An arginine in a surface loop stands out at this site on an SH3b domain-containing protein from Streptomyces termitum: the starting antibody Fv surrounds it with acidic and aromatic side chains. Every structure and outcome here is an in silico prediction, with binding judged from a modelled interface rather than measured.

The target sequence is: MAVKYYPVAPGYRLNVRSGPGTHYPVVRVLAEGATVPVHCQKPGEWVTGPYGTSCVWDSIGAGQYVSDSYVRTGSDGYVAPRCA

The starting heavy and light chains, each numbered sequentially, are: VH: EVKLHQSGAELVNPGASVKISCKAPGYISSKLYIEWVKQRPGHGLEWIGEILVRNGVTNYNEKFKDKATFTADTSSNTAYMQLSSLTSDDSAVYYCAKDYIAYWGQGTTVTVSS VL: DIELTQSPSSMYASLGERVTITCKASQDIYSQLNWFQQKPGKSPKTLIYHTDDLMDGVPSRFSGSGSGQDYSLIISSLEFEDMGIYYCLQFYNTLRTFGGGTKLELK

Backbone model:
């Protein structure tokens, strides 16, 4: 049960937040063409991105979250365990 | 097994165009891409490009950008590939696929007559 | 472009034999590689998704492994119905590329 990597939508740079919302500080920015490990997912702020409007946020590392509406997971739902 | 359904075989004249359809069954994901692949004997498999069905955003293999045009109909969950200015080099089996090319359509044979 | 080099290009093997087919990428593809089988006149059938995930309905004698640039498809005990051509495919970057195929024939 290895962690799966998923690309950010083609053509987008993507802010990585310290929590599941745009009110959390940006801790780094992913370049175009980035691929991220999705360790777990949890609900947070509703964000509209290239894949539509979603409240799902992806944990890509400790204290590192991105909106699932920018991540090409192939699913509207969860593809990783819920975060604790 | 749930399969992508493609339109039937085409026999066409040189210089003409052909439009192939690919219908994804069941529930529509907002992240559904349909990807297109060309297969000819001796030339292996070649990725042509893809379309996000939700909004029509496309990514083309540069090799095919002047040959193929993708469209989609979100209400029917159907993608289309139009091939233009057909030559004998376009005679091939064309596949659609989804989910990072994990699920394949049955293929559409295009034959360009001489 | 990311090149995928499959080895061998063709092989003969006996029923019950363990078969290993390899796929080497020209750069790290972060385990974003599928294996599929194609029989004459048929559409491709994906066997392994994302390096090591067995697709539904695929016999457990098939397995995948690898990381970085080096990936393998393993058939633990060859069956008659496993005859066909095997391909790898990478989906790490937008431009998908395919291996050249490995034709598997029974002795």
């Amino acid at each position: 049960m290895a962690v799966k990597y998923y690309p950010v939508a083609p053509g987008y740079r993507l802010n990585v937040r310290s929590g599941p919302g745009t009110h959390y500080p940006v801790v780094r920015v992913l370049a175009e063409g980035a691929t991220v490990p999705v360790h777990c997912q949890k609900p947070g702020e509703w964000v509209t991105g290239p894949y539509g409007t979603s409240c799902v946020w992806d944990s890509i590392g400790a204290g590192q979250y991105v909106s699932d509406s920018y991540v090409r997971t192939g699913s509207d739902g969860y593809v990783a365990p819920r975060c604790a | 097994e749930v399969k992508l359904h493609q339109s039937g075989a085409e026999l066409v004249n040189p210089g003409a165009s052909v439009k192939i359809s690919c219908k994804a069954p069941g529930y529509i994901s907002s992240k559904l891409y349909i990807e297109w692949v060309k297969q000819r004997p001796g030339h292996g498999l070649e990725w042509i490009g893809e379309i996000l069905v939700r909004n029509g955003v496309t990514n083309y293999n540069e090799k095919f950008k002047d040959k193929a045009t993708f469209t989609a109909d979100t209400s029917s969950n159907t993608a289309y590939m139009q091939l233009s200015s057909l030559t004998s080099d376009d005679s091939a089996v064309y596949y659609c696929a989804k989910d990072y090319i994990a699920y394949w359509g049955q293929g559409t044979t295009v034959t360009v007559s001489s | 472009d990311i090149e995928l080099t499959q080895s061998p290009s063709s092989m003969y093997a006996s029923l019950g034999e363990r078969v290993t087919i390899t796929c080497k990428a020209s750069q790290d593809i972060y385990s974003q590689l599928n294996w599929f089988q194609q029989k004459p006149g048929k559409s491709p059938k994906t066997l392994i998704y994302h390096t090591d995930d067995l697709m539904d309905g695929v016999p457990s004698r098939f397995s995948g492994s690898g990381s970085g640039q080096d990936y393998s498809l393993i058939i633990s005990s060859l069956e008659f119905e496993d005859m066909g051509i095997y391909y790898c495919l990478q989906f790490y970057n937008t431009l998908r590329t395919f291996g050249g195929g490995t034709k598997l024939e029974l002795k």

That arginine is target R72, met by heavy Y33, E35, E50 and Y100. Heavy CDR-H1 also reaches target Y51 and the stretch from D68 to D76, while the light chain touches the strand residues K4 and T35. This design begins as the current lead.

The first variant is heavy Y27W/E50I. Y27, in CDR-H1, only grazes target D76, while E50, in CDR-H2, forms a salt bridge with R72. Predicted binding is sharply reduced, and no reliable pose emerges. Isoleucine cannot pair with arginine's charge, a plausible cause, though the tryptophan may contribute.

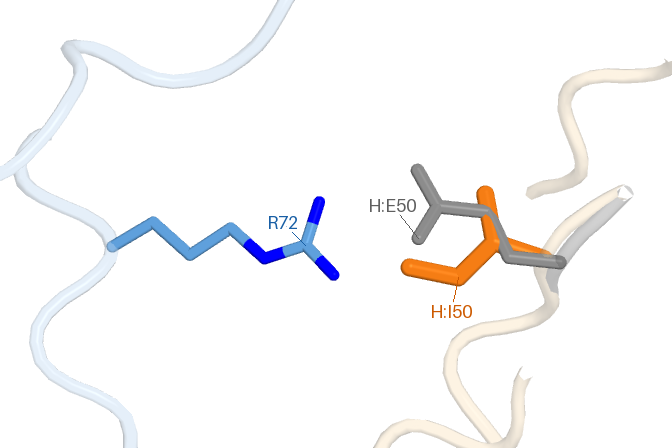
Heavy E50I beside target R72, laid onto the earlier pose, with the old side chain gray, the new one orange and the target blue. The close-ups each come from a single predicted structure, whose polar contacts are dashed; only those that persist from model to model count as bonds in the text.

Heavy Y27K/Y33E changes the same peripheral tyrosine along with Y33, which hydrogen-bonds to target Y51 and lies against both Y51 and R72. The variant scores far below the current lead and cannot be placed with confidence. Glutamate might seem a natural partner for arginine, but it probably cannot replace a ring that supports two large side chains.

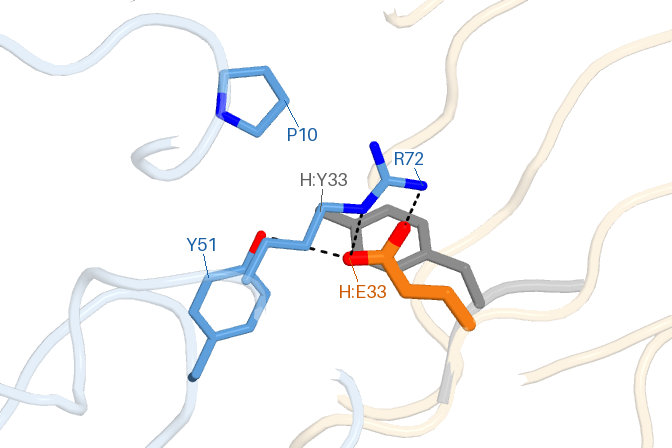
Heavy Y33E with target P10, Y51 and R72.

Heavy Y33F/Y100V removes the hydroxyl that Y33 can offer target Y51 and shrinks Y100, a CDR-H3 residue that rests on P7 and R72 and hydrogen-bonds to the R72 backbone. The pair is predicted to be severely damaging. With no dependable pose, either the lost hydroxyl at 33 or the lost ring at 100 could be responsible.

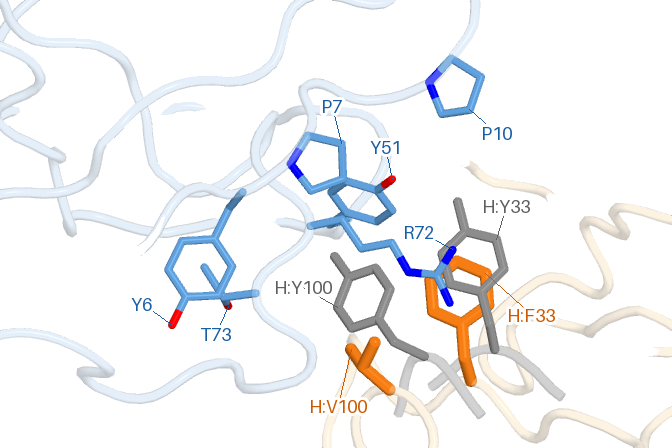
Heavy Y33F/Y100V near target P7, Y51 and R72.

Next, heavy Y100F alters that same contact with P7 and R72, together with light Y30L at a CDR-L1 position that has no stable contact. Predicted affinity is higher, and this becomes the current lead. F100 keeps the packing without the hydrogen bond, and L30 now leans on target Y5. The ring at 100 seems to matter more than its hydroxyl, and leucine may add useful nonpolar contact.

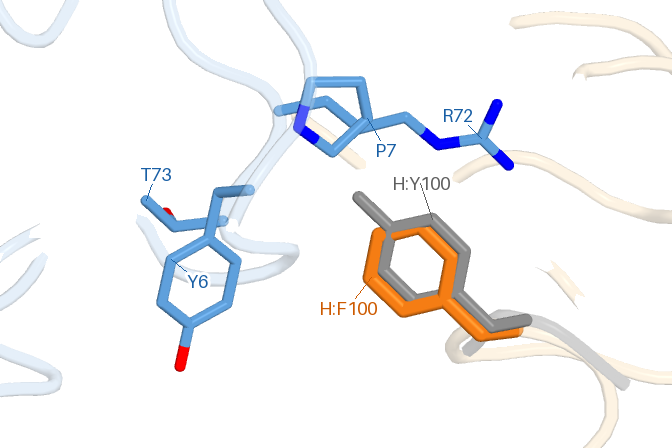
Heavy Y100F with target Y6, P7, R72 and T73.

Heavy Y27F comes with light D53Q. In the current lead Y27 hydrogen-bonds to target D76, and D53, in CDR-L2, forms a salt bridge with K4. Predicted binding is essentially unchanged, so neither substitution is kept. F27 loses its contact, while Q53 hydrogen-bonds to K4 and touches M1. A neutral polar partner apparently serves this lysine adequately.

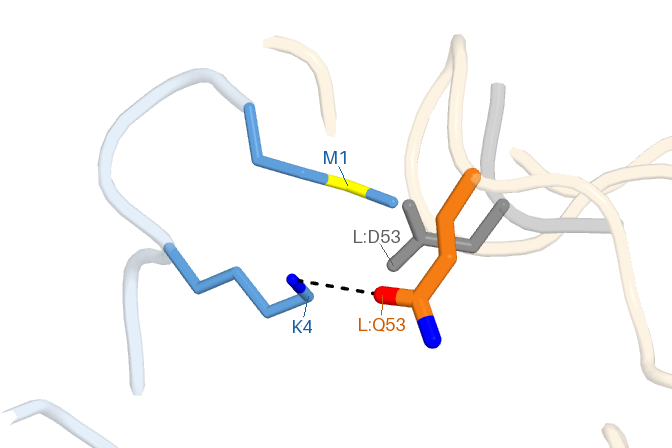
Light D53Q with target M1 and K4.

Heavy E35Y replaces a CDR-H1 salt bridge to target R72, and light S31N changes a CDR-L1 serine with no lasting contact. The combination is predicted to be advantageous and is carried forward. Y35 hydrogen-bonds to R72, N31 to the V3 backbone, and light H50 gains a bond to the Y5 backbone. With heavy E50 still present, R72 may not need a second acid, though the gain could equally come from the light chain.

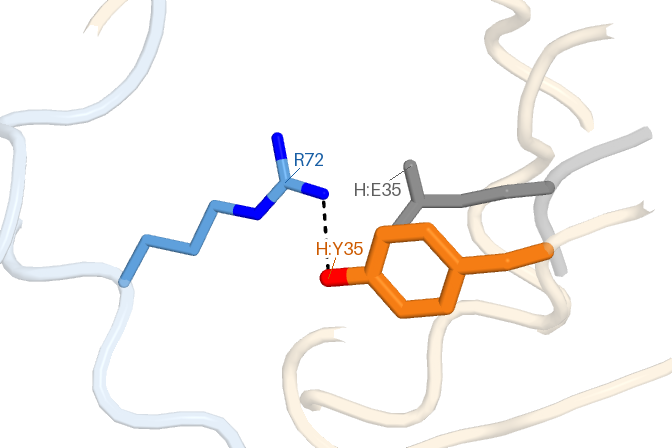
Heavy E35Y beside target R72.

Light L30Y/Q32I changes two CDR-L1 residues that sit against target Y5, with L30 also touching T35. It ranks much worse than the current lead. Both new side chains still reach Y5, but light N31 loses its bond to V3, and contacts with A2 and K4 slip. A larger ring and a branched side chain may shift the loop against the target's N-terminus.

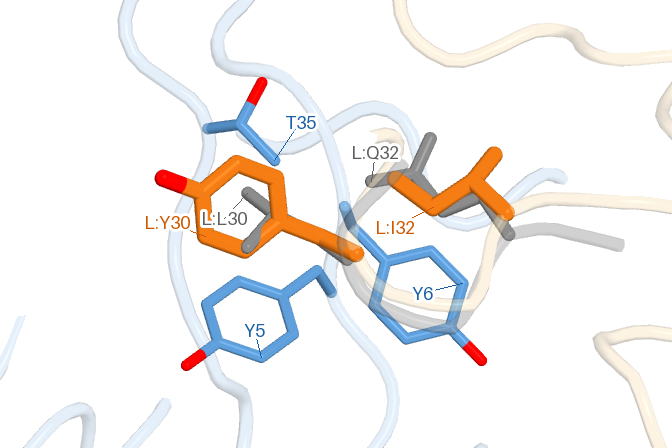
Light L30Y/Q32I with target Y5, Y6 and T35.

In CDR-L2, light H50L/D52G replaces H50, which lies on target K4 and Y6 and bonds to the Y5 backbone, and D52, which touches M1 and A2 and bonds to the A2 backbone. Predicted affinity is far lower, and the pose becomes uncertain. Neither leucine nor glycine offers side-chain hydrogen bonds, so the hold on this stretch of backbone probably weakens.

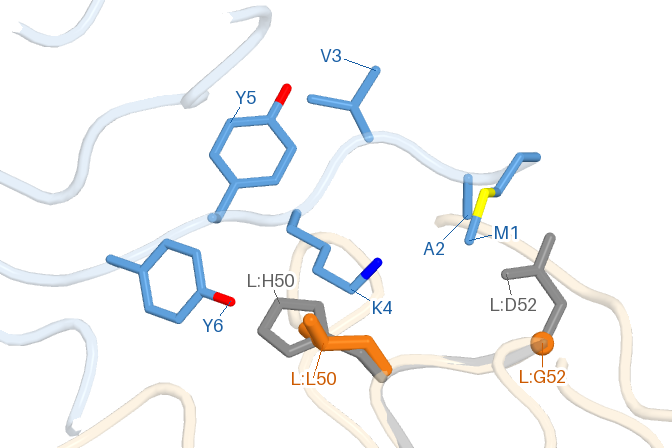
Light H50L/D52G laid onto the earlier pose, along target M1 to Y6.

Heavy Y27M/S29L alters two CDR-H1 residues that each hydrogen-bond to target D76. The variant scores below the current lead. M27 makes no stable contact, L29 presses on D76, and neighbouring heavy S30 loses hydrogen bonds to Y51 and D76. Since losing the bond from 27 was tolerated earlier, the likelier problem is leucine's bulk beside the aspartate.

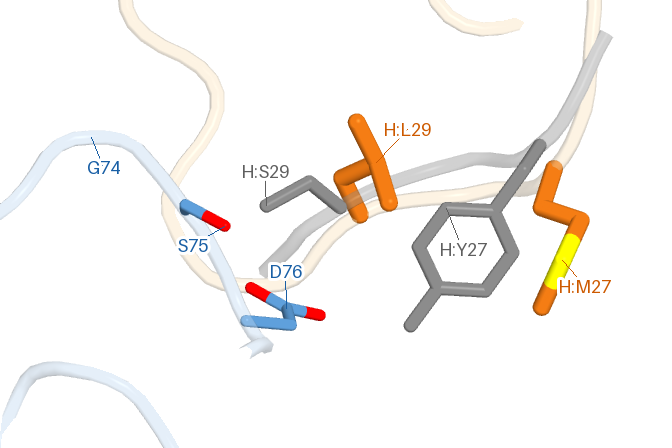
Heavy Y27M/S29L near target G74, S75 and D76.

Heavy S30K/L52F replaces S30, which bonds to target D76 and the Y51 backbone, and L52, a CDR-H2 residue resting on Y51. Predicted binding is improved, making this the current lead. K30 reaches the T53 backbone and lies along D76, keeping its own backbone bond there. F52 packs against Y51, and light D52 gains a salt bridge to K4. Lysine's reach and an aromatic partner for Y51 may both help, but their effects are not separated.

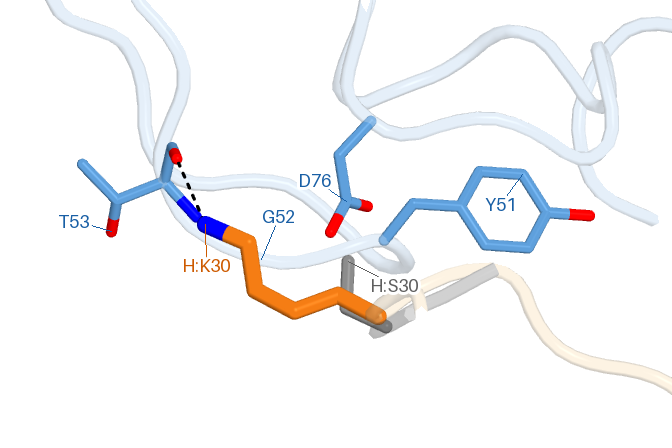
Heavy S30K with target Y51, G52, T53 and D76.

Heavy K31R is paired with light L30S, at the leucine that touches target Y5. K31 forms a salt bridge with D68, hydrogen-bonds to T73 and the backbones of D68 and V71, and nestles against Y51, G74 and S75. The variant ranks far worse. R31 keeps the salt bridge but loses the bonds to V71 and T73, and heavy K30 lets go of T53. Arginine's broad tip may fit poorly where lysine's compact one sits, and serine, though still touching Y5, offers it less surface.

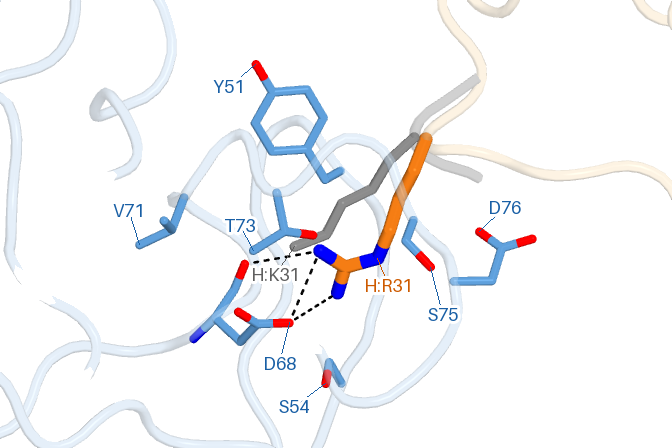
Heavy K31R among target Y51, D68, V71, T73, S75 and D76.

Heavy Y27R/F100E changes the tyrosine bonded to target D76 and the ring that now covers Y6, P7 and R72. It is predicted to be strongly damaging. R27 finds no stable partner. E100 does form a salt bridge with R72, but the packing disappears, as do light N31's contacts with A2 and V3. As with valine, the likely lesson is that position 100 needs a ring.

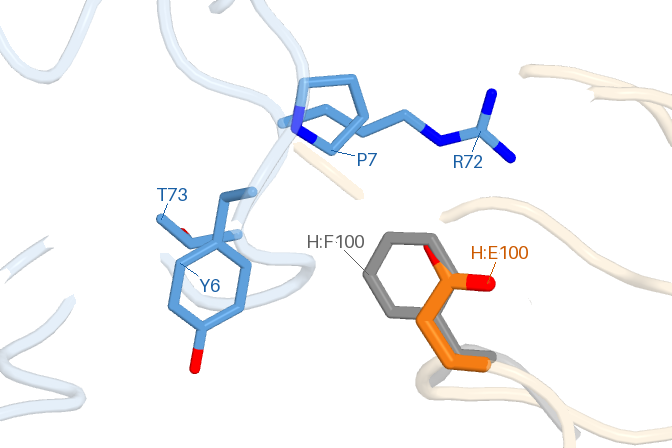
Heavy F100E with target Y6, P7, R72 and T73.

Heavy Y27P/S29G replaces both residues' hydrogen-bonding side chains at target D76. The pair is predicted to be tolerated, with no clear gain, and the current lead stays. P27 loses contact and G29 only brushes D76, while heavy K31 gains a backbone bond to it. These side-chain bonds appear dispensable, perhaps because the loop's backbone can stand in.

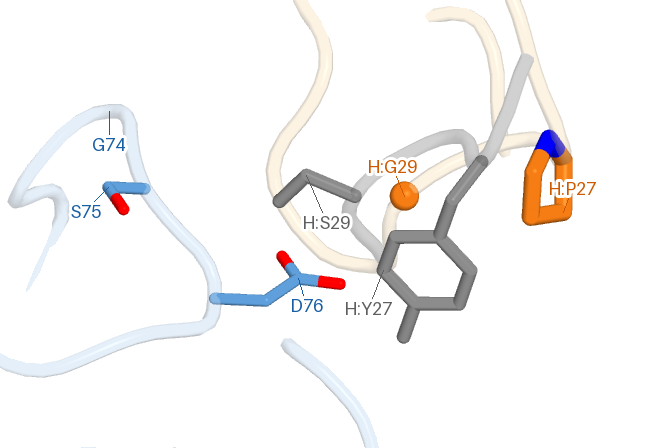
Heavy Y27P/S29G near target G74, S75 and D76.

Heavy S29F/K30S changes S29, bonded to target D76, and K30, which bridges T53 and D76. Predicted affinity is much lower. Neither new residue holds a contact, and heavy Y27 also loses D76. Serine at 30 made good contacts in earlier designs, so the bulky phenylalanine is the stronger suspect for displacing the loop.

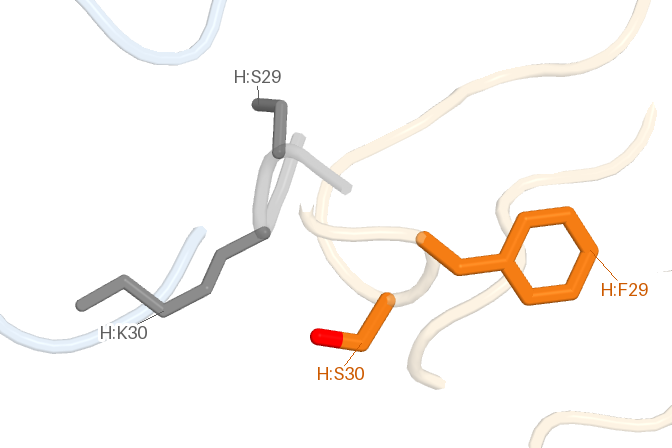
Heavy S29F/K30S with the old binder laid onto the new pose, where no target residue is near enough to draw.

Heavy S29N and light D53K replace a hydrogen bond to target D76 and a salt bridge to K4, respectively. The variant scores far below the current lead and yields no trustworthy pose. Lysine facing lysine probably repels, and asparagine may be too large for position 29.

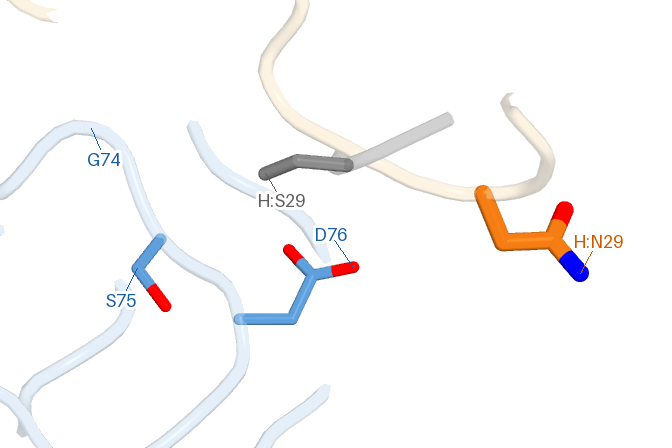
Heavy S29N laid onto the earlier pose, near target G74, S75 and D76.

The best design overall carries heavy S30K/E35Y/L52F/Y100F and light Y30L/S31N. It ranks far better than the start, with a confidently modelled interface.

Its sequence is: VH: EVKLHQSGAELVNPGASVKISCKAPGYISKKLYIYWVKQRPGHGLEWIGEIFVRNGVTNYNEKFKDKATFTADTSSNTAYMQLSSLTSDDSAVYYCAKDFIAYWGQGTTVTVSS VL: DIELTQSPSSMYASLGERVTITCKASQDILNQLNWFQQKPGKSPKTLIYHTDDLMDGVPSRFSGSGSGQDYSLIISSLEFEDMGIYYCLQFYNTLRTFGGGTKLELK

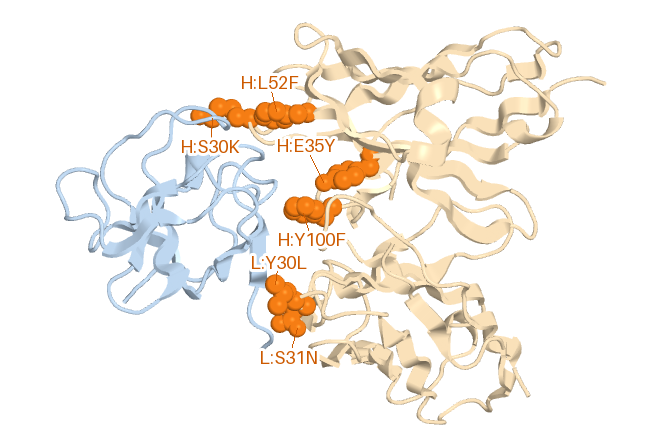
The final complex, with the target pale blue, the binder pale orange and the side chains that differ from the start as orange spheres.

The predictions favor an aromatic surround for target R72 and Y51: tyrosine at heavy 33 and 35 and phenylalanine at heavy 52 and 100, with heavy E50 retained for the salt bridge. Toward the target's D68 to D76 stretch, they favor lysine at heavy 31 and 30 and a small serine or glycine at heavy 29, while heavy 27 can give up its hydrogen bond. Along the target's N-terminus, they favor light L30 and Q32 against Y5, polar N31, H50 and D52 bonding to the backbone, and an acidic or neutral polar residue at light 53.

They disfavor trading the rings at heavy 33 or 100 for acids, enlarging heavy 29, swapping heavy K31 for arginine, stripping the polar groups from CDR-L2, and facing target K4 with a positive charge. Because substitutions always came in pairs, each single-position preference remains an inference.